User: The target is a thioredoxin-like fold domain-containing protein from Vagococcus: MNMGMTEVDTTKVDNNLGIIYGSDSAPVTIIEYINLRCPYCKQWWDERSPLIDKYVAEGKVKQVIKLFDKEKESLQRGNVMHQYVPNNMTAKEAIAKIYDTQDQWGDLSLDGVAEFAVNKLGLDRQPETESMTKKIAEECKENGVFFIPTMVINDHVFDQKISDEDLVSLLEKK

The starting antibody Fv, with heavy (HC) and light (LC) chains each numbered sequentially, is: VH: QITLKESGPTLVKPTQTLTLTCTVSGFSLTDYSVHWIRQPPGKALEWLGVISKHGWKYYNAAFMSRLTITKDNSKNQVVLTMNNMDPVDTATYYCARLNKGRKGFKYWGQGTLVTVSS VL: DIQMTQSPSSLSASVGDRVTITCKASQDIDVLLAWYQQKPGKAPKLLIYDASKRATGVPDRFSGSGYGTDFTFTISSLQPEDIATYFCQQNYYYPYTFGQGTKLEIK

The predicted pose of the binder on its target:
């Protein structure tokens, strides 16, 4: 585990702020703070989505995806892409397209990223997403999440380097 | 009222093992990590390591071969053990609590000066 | 390890002066920088966290700014009780590291 993550205030994580998959009745909630331009966030997504999707489908896990706008110039391209992710059941399809093409849009101008989202990915700008991403950024200022990806399950905070065994242990209700 | 206080020997001979105890009050060790930080006379502070609220330990690589941090939640105690002390390890040793959300070290012990000499 | 380079190492100023101290990180640390005041024989006192936010009870003459690698700490109007050594500290990545300090004296 990355010890820098132990200083996050997990009592200031809103389980209902973000893109939600699975049931509120699920015994485990995983929170995922990601940026769509971050290569390590893409790594987490590519490597672990099948496992997490399985637990979500089985009703064991509620997943909350928090698109985290960052001020670093390269990551601002991800901030633009966040505005094209619908807050509904099609969100994961949009995120997958965005990550799969990251090398094509990840160095474009901010306007170029927006044009890529519309013209190449067929995505529409989502007006409600701007309010959501602002609230997520404010939440991160309060709880001390700065690294991406950052995942939270209860009071456990970790990044993409977590082992499969440890991740399964957290996703299983103990 | 939140407090931390270091206790232990103030004089240690070279090669001996140093053991310091940080006694905390006003908060639970199951809710907060506790860090050890030292300051050689006239020099910059050096971060030694941390024990998390869950009991995980992380050490500065420069010291990790001879450093151990443990705790007893029921006794409100965090213990620093450093083997093979050398005169360059002469410093004031502090325990400190980082504010949740990475909001700085607000709470420090008063510190204890440990002198390493023959 | 992230090196924190602080300047100047010492500074002499008059009561009422504006004092500025800088801190440079060897890599990008976002806003994860704190400033401390330390008087002889005492533990450090937290003044600024997240580069620019004052800790509770800290007078508003103390301020900070910066992002990434370059950070500034300012005392807008120096008071006699501000004689101390001032340190920056990054809490971005372990091991946490401190600047070497700036000793502030009154002329």
């Amino acid at each position: 585990m990355n010890m820098g993550m132990t200083e996050v205030d997990t009592t200031k994580v809103d389980n209902n702020l973000g893109i939600i998959y699975g049931s509120d009745s699920a015994p485990v909630t995983i929170i995922e703070y990601i940026n769509l331009r971050c290569p390590y966030c893409k790594q987490w997504w590519d490597e672990r989505s099948p496992l997490i999707d399985k637990y979500v489908a089985e009703g064991k896990v509620k997943q909350v995806i928090k698109l985290f706008d960052k001020e670093k110039e390269s990551l601002q391209r991800g901030n633009v892409m966040h505005q094209y992710v619908p807050n509904n059941m099609t969100a994961k399809e949009a995120i997958a397209k965005i990550y799969d093409t990251q090398d094509q849009w990840g160095d474009l101008s901010l306007d170029g990223v927006a044009e890529f989202a519309v013209n190449k990915l067929g995505l529409d700008r989502q007006p409600e997403t701007e309010s959501m991403t602002k609230k997520i950024a404010e939440e991160c200022k309060e709880n001390g999440v700065f690294f991406i990806p950052t995942m939270v399950i209860n009071d456990h905070v970790f990044d993409q380097k977590i082992s499969d065994e440890d991740l399964v242990s957290l996703l299983e209700k103990k | 009222q939140i407090t931390l206080k270091e206790s232990g020997p103030t004089l240690v001979k070279p090669t001996q093992t140093l053991t310091l105890t940080c006694t905390v009050s006003g908060f639970s060790l199951t809710d907060y990590s506790v860090h050890w930080i030292r300051q050689p006379p006239g020099k910059a502070l050096e971060w030694l390591g941390v024990i998390s609220k869950h009991g995980w330990k992380y050490y500065n690589a420069a010291f990790m071969s001879r450093l151990t941090i443990t705790k007893d939640n029921s006794k409100n105690q965090v213990v620093l053990t450093m083997n093979n002390m050398d005169p360059v390890d002469t410093a004031t040793y502090y325990c400190a609590r980082l504010n949740k959300g990475r909001k700085g070290f607000k709470y420090w012990g008063q510190g204890t000066l440990v002198t390493v000499s023959s | 390890d992230i090196q924190m380079t602080q300047s100047p190492s010492s500074l002499s100023a008059s009561v009422g002066d504006r004092v500025t101290i800088t801190c440079k990180a060897s890599q990008d640390i976002d806003v994860l920088l704190a400033w401390y005041q330390q008087k002889p024989g005492k533990a450090p006192k937290l003044l600024i966290y997240d580069a620019s936010k004052r800790a509770t009870g800290v007078p508003d003459r103390f301020s900070g700014s910066g992002y990434g690698t370059d950070f500034t700490f300012t005392i807008s109007s120096l008071q006699p009780e501000d004689i101390a050594t001032y340190f920056c500290q990054q809490n971005y990545y372990y091991p946490y590291t401190f600047g070497q300090g700036t000793k502030l004296e009154i002329k």

Advisor: All structures and outcomes here are computed predictions, not measurements.

User: True or false: HC H35Y + LC Y94R, in CDR-H1 and CDR-L3, would outperform the start.

Advisor: False, it is predicted to underperform, so the start stays. Neither design docks reliably, leaving no contacts to explain why.

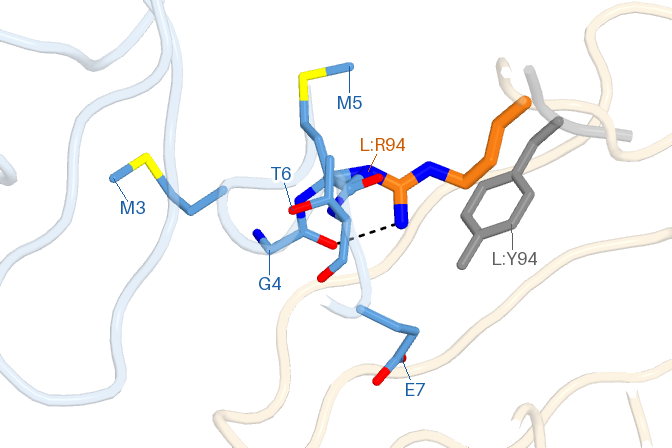
LC Y94R near target M3 through E7, with the old side chain gray, the new orange and the target blue. These views use one predicted model apiece and draw its polar contacts as dashes; the text goes by what most predictions agree on, which may be fewer bonds.

User: Suppose someone swaps in HC Y58L + HC R102T, in CDR-H2 and CDR-H3. Is that an upgrade?

Advisor: No, a predicted downgrade from the start. The placement remains too uncertain to interpret.

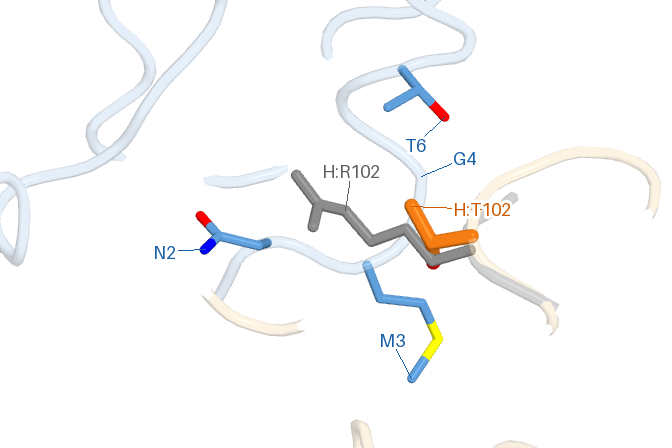
HC R102T near target N2, M3, G4 and T6, with the old binder overlaid on the new pose.

User: Does HC R102K + LC D30E undermine the start?

Advisor: No, predicted binding improves greatly, making this the best design so far. It now has a defined pose: HC K102 rests against target G4, and LC E30 in CDR-L1 forms a salt bridge with target K70. Glutamate's longer reach may help, though neither change is tested alone.

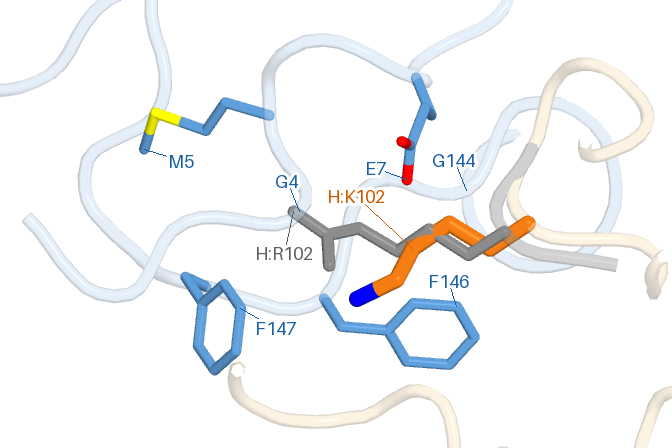
HC R102K near target G4, G144 and F146.

User: Good or bad for binding: HC K100P + LC Y93M? The lysine touches target D9, the tyrosine target F147.

Advisor: Neither, the prediction is about level, so the pair is not kept. Both replacements touch the same partners, suggesting that these contacts need neither the charge nor the aromatic ring.

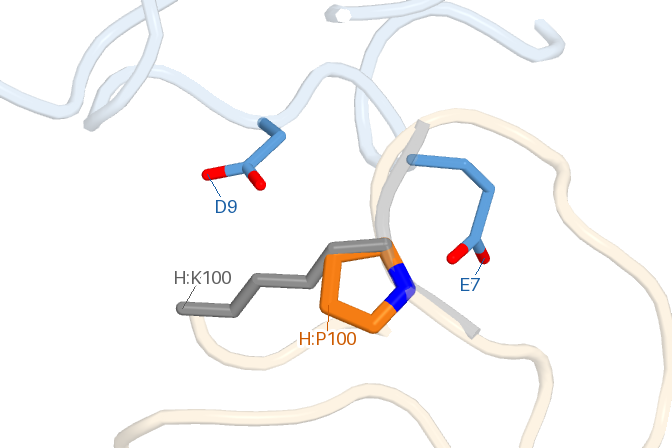
HC K100P near target E7 and D9.

User: Rank HC K102R + LC L32P against the best design so far, where those residues touch target G4 and F146 respectively.

Advisor: The variant is predicted to bind more strongly and is carried forward. HC R102 hydrogen-bonds to the backbone of target G4 and G144 and lies against G144 and F146. LC P32 still meets target F146, now joined by LC E30 and LC Y92. Arginine's branched tip plausibly bridges two target loops, while proline may let its neighbours close around the ring.

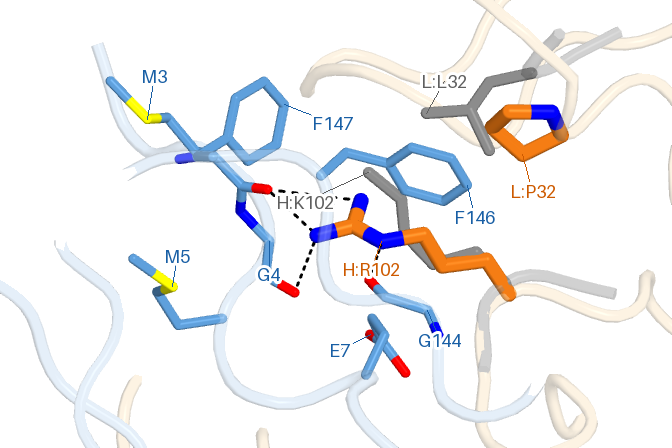
HC K102R + LC L32P near target G4, G144 and F146.

User: Would binding be better or worse after HC S33K + LC Y94H? Both old residues hydrogen-bond to target E7.

Advisor: Worse, as modelled. HC K33 makes a salt bridge with target E7 and LC H94 bonds to the backbone of target M3, but HC H35 loses its bond to E7 and HC H54 its bond to target D155. The long lysine may disturb a polar network that suits serine.

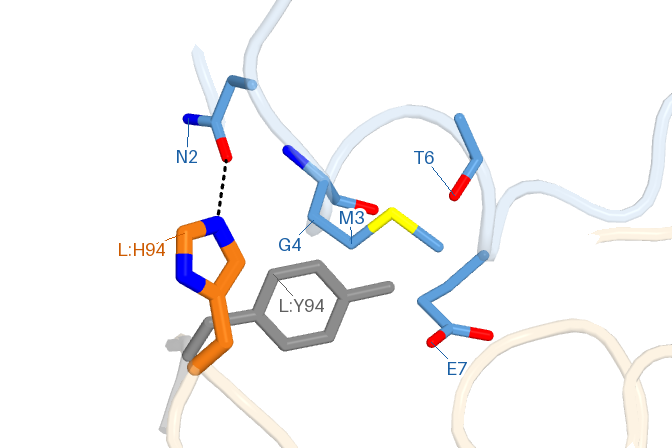
LC Y94H near target M3, G4 and E7.

User: True or false: LC P32L + LC Y93M would outperform the best design so far. The proline touches target F146, the tyrosine target M3 and F147.

Advisor: False, it is predicted to fall far behind. LC L32 still reaches target F146, but LC M93 has no lasting contact, and HC R102 trades packing against target G144 for F147. Leucine may rearrange this aromatic patch, though the changes are not separated.

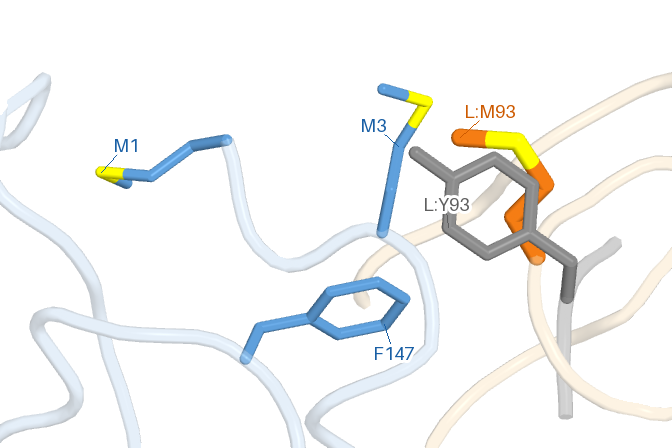
LC Y93M near target M1, M3 and F147.

User: Suppose someone swaps in LC Y92F + LC Y93F, where the tyrosines together cover target M3, F146 and F147. An upgrade?

Advisor: No, a computed downgrade. The phenylalanines keep the same partners, so the contacts do not explain the cost of removing the hydroxyls.

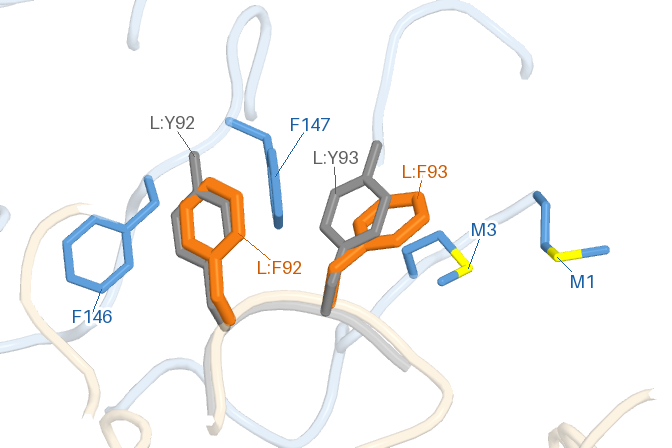
LC Y92F + LC Y93F near target M3, F146 and F147.

User: Does HC Y58Q + HC K100D undermine the best design so far? The tyrosine has no consistent partner, while the lysine touches target D9.

Advisor: Yes, severely, according to the prediction. No reliable pose remains. Since an earlier design tolerates proline at HC 100, repulsion between aspartate and target D9 seems likelier than a need for lysine, although HC Y58Q may contribute.

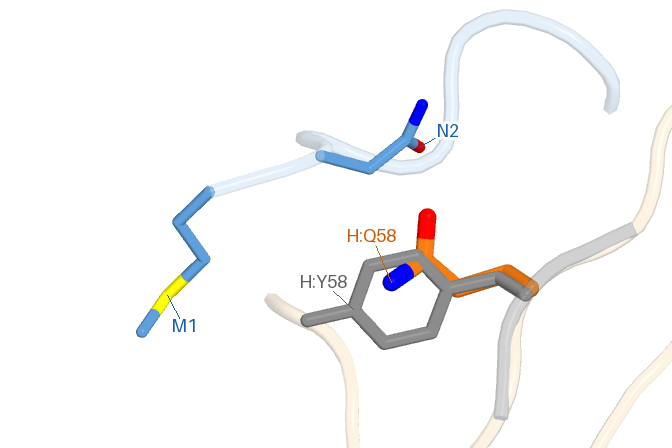
HC Y58Q near target M1 and N2, with the variant overlaid on the earlier pose.

User: Good or bad: LC E30I + LC Y92V? The glutamate pairs with target K70 and touches F146, and the tyrosine covers target F146 and F147.

Advisor: Very bad for predicted binding. LC I30 still touches target F146 but cannot form the salt bridge, and LC V92 reaches only target F147. Losing both the charge pair and the broad ring probably loosens the light chain's hold.

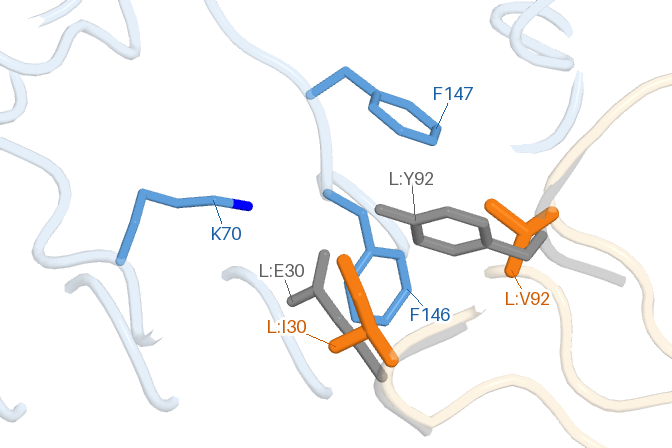
LC E30I + LC Y92V near target K70, F146 and F147.

User: Rank HC W56D + LC Y93M against the best design so far. The CDR-H2 tryptophan touches target N2, the tyrosine target M3 and F147.

Advisor: The variant is predicted to be stronger and becomes the best design so far. HC D56 has no stable contact, LC M93 keeps both partners, and HC H54 gains packing against target D155. As LC Y93M also appears in a tie and a large loss, HC W56D may be the helpful change, perhaps by letting its loop settle.

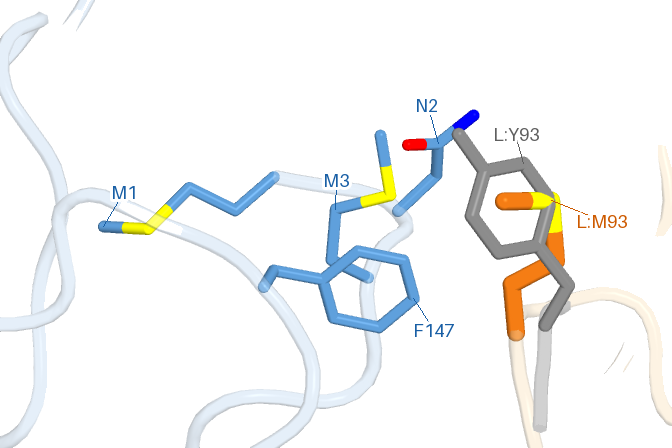
LC Y93M near target N2, M3 and F147.

User: Better or worse after HC R102H + LC P32F? The arginine bonds to the backbone of target M3, G4 and G144, and both residues touch target F146.

Advisor: Far worse, as computed. The binder no longer docks convincingly. Histidine is probably too short to bridge the loops, and phenylalanine may crowd target F146.

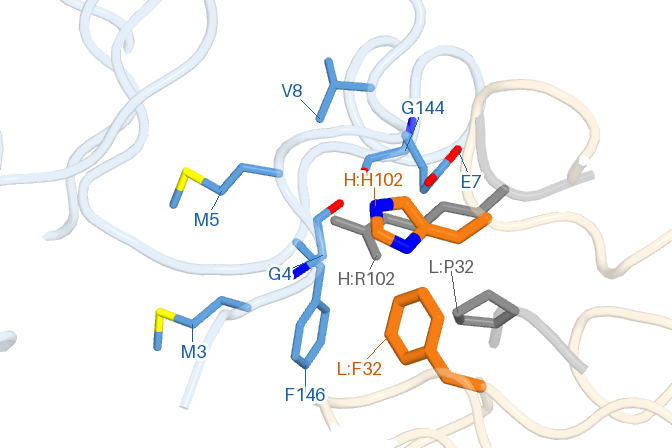
HC R102H + LC P32F near target M3, G4, G144 and F146.

User: True or false: HC H35Y + HC R102F would outperform the best design so far. It replaces that bridging arginine and a histidine bonded to target E7.

Advisor: False, expected binding is far weaker. HC Y35 still bonds to target E7, but HC F102 only grazes it, and the binder shifts, losing contacts with target K141 and D155. A likely cause is that a phenyl ring cannot supply arginine's hydrogen bonds.

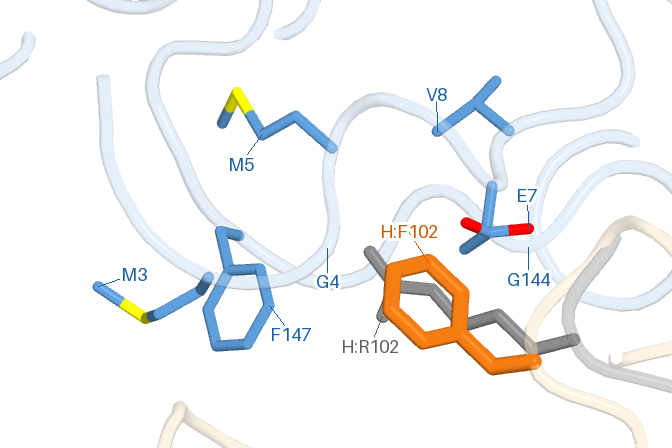
HC R102F near target G4, E7 and G144.

User: Suppose someone swaps in LC P32L + LC M93Y, where proline meets target F146 and methionine meets target M3 and F147. An upgrade?

Advisor: No, a large predicted downgrade. LC L32 touches target F146, but LC E30 and LC Y92 lose it, and LC Y93 keeps only target M3. Restoring leucine fares poorly with either methionine or tyrosine at LC 93, which suggests that proline organizes this patch.

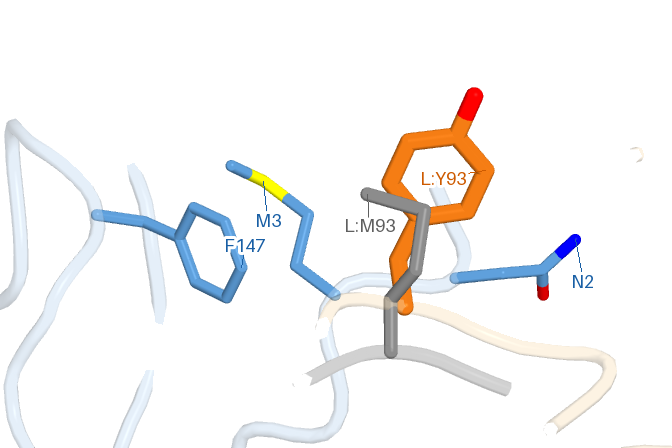
LC M93Y near target N2, M3 and F147.

User: Does HC V50K + LC M93S undermine the best design so far? The CDR-H2 valine just brushes target E7, and the methionine spans target M3 and F147.

Advisor: Yes, modelled binding drops sharply. HC K50 gains a salt bridge with target E7 and a hydrogen bond to T6, but HC S33 loses its bond to E7, and LC S93 hardly reaches target F147. The new charge pair apparently cannot offset the disturbed network and lost hydrophobic cover.

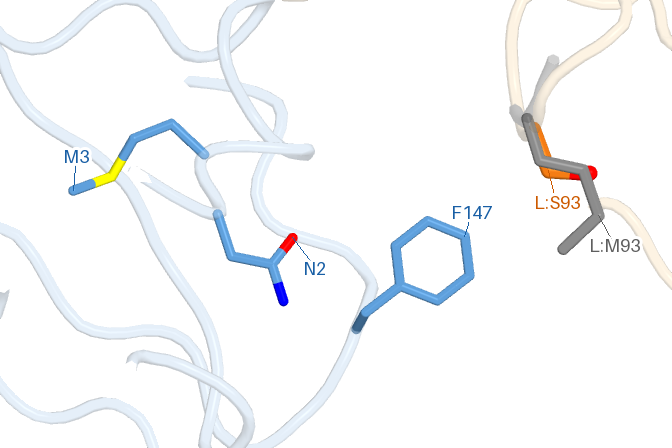
LC M93S near target N2, M3 and F147.

User: Good or bad: HC Y58H + HC G101Q? The tyrosine lacks a regular partner, and the glycine bonds backbone to backbone with target E7.

Advisor: Very bad, by prediction. The pose becomes uncertain. That close backbone approach may need glycine's small size or flexibility, though HC Y58H could share the blame.

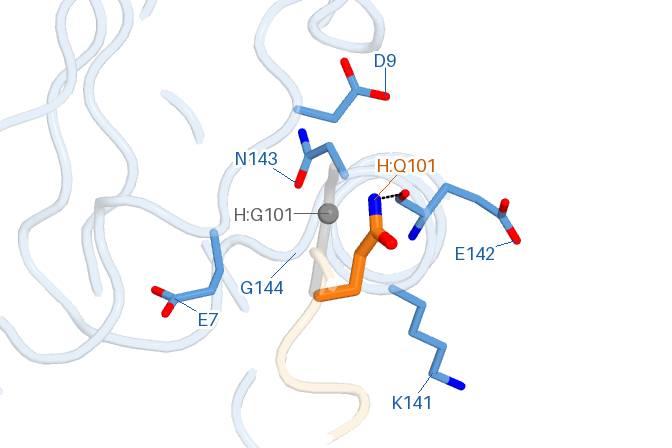
HC G101Q near target E7, D9 and K141 through G144.

User: Rank HC S33V + HC R102F against the best design so far. The serine bonds to target E7, the arginine to target M3, G4 and G144.

Advisor: The best design so far is predicted to bind far more strongly. The variant finds no dependable placement, plausibly because both new side chains lack hydrogen-bond donors.

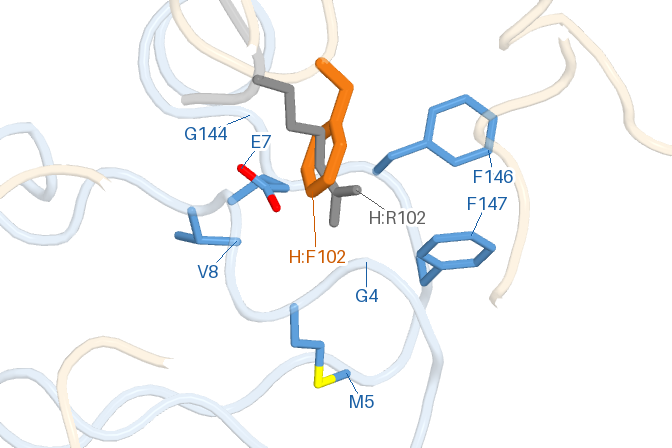
HC R102F near target G4, E7, G144 and F146.

User: Which design is best overall?

Advisor: The one carrying HC W56D + LC D30E + LC L32P + LC Y93M, predicted to bind far better than the start, with a confidently modelled interface: VH: QITLKESGPTLVKPTQTLTLTCTVSGFSLTDYSVHWIRQPPGKALEWLGVISKHGDKYYNAAFMSRLTITKDNSKNQVVLTMNNMDPVDTATYYCARLNKGRKGFKYWGQGTLVTVSS VL: DIQMTQSPSSLSASVGDRVTITCKASQDIEVPLAWYQQKPGKAPKLLIYDASKRATGVPDRFSGSGYGTDFTFTISSLQPEDIATYFCQQNYMYPYTFGQGTKLEIK

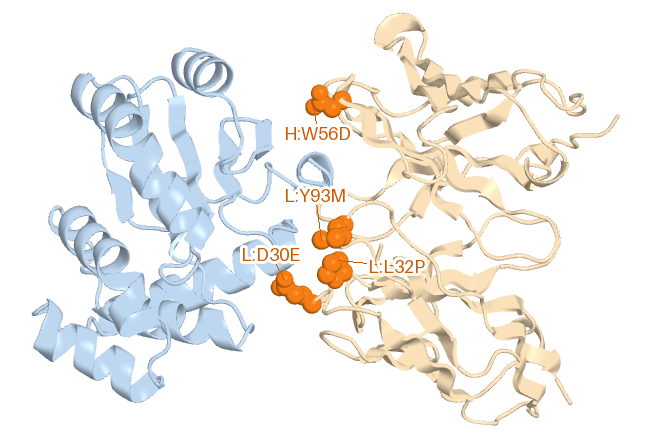
The final complex, target pale blue and binder pale orange, with side chains that differ from the start as orange spheres.

User: What does this target want from a binder?

Advisor: Because the changes come in pairs, individual roles are inferred. The predictions favor arginine at HC 102 to bridge the target's backbone at M3, G4 and G144. Around target E7, they favor hydrogen bonds from HC S33, HC H35, LC Y94 and the backbone of HC G101.

Target F146 and F147 appear to suit compact proline at LC 32, tyrosine at LC 92 and a sizeable side chain such as methionine at LC 93. Glutamate at LC 30 complements target K70, while HC 56 needs no bulky ring.

The predictions disfavor lysines pushed into the network around target E7, an acid beside target D9, histidine or phenylalanine at HC 102, bulk at HC 101 or LC 32, and small side chains at LC 92 or LC 93.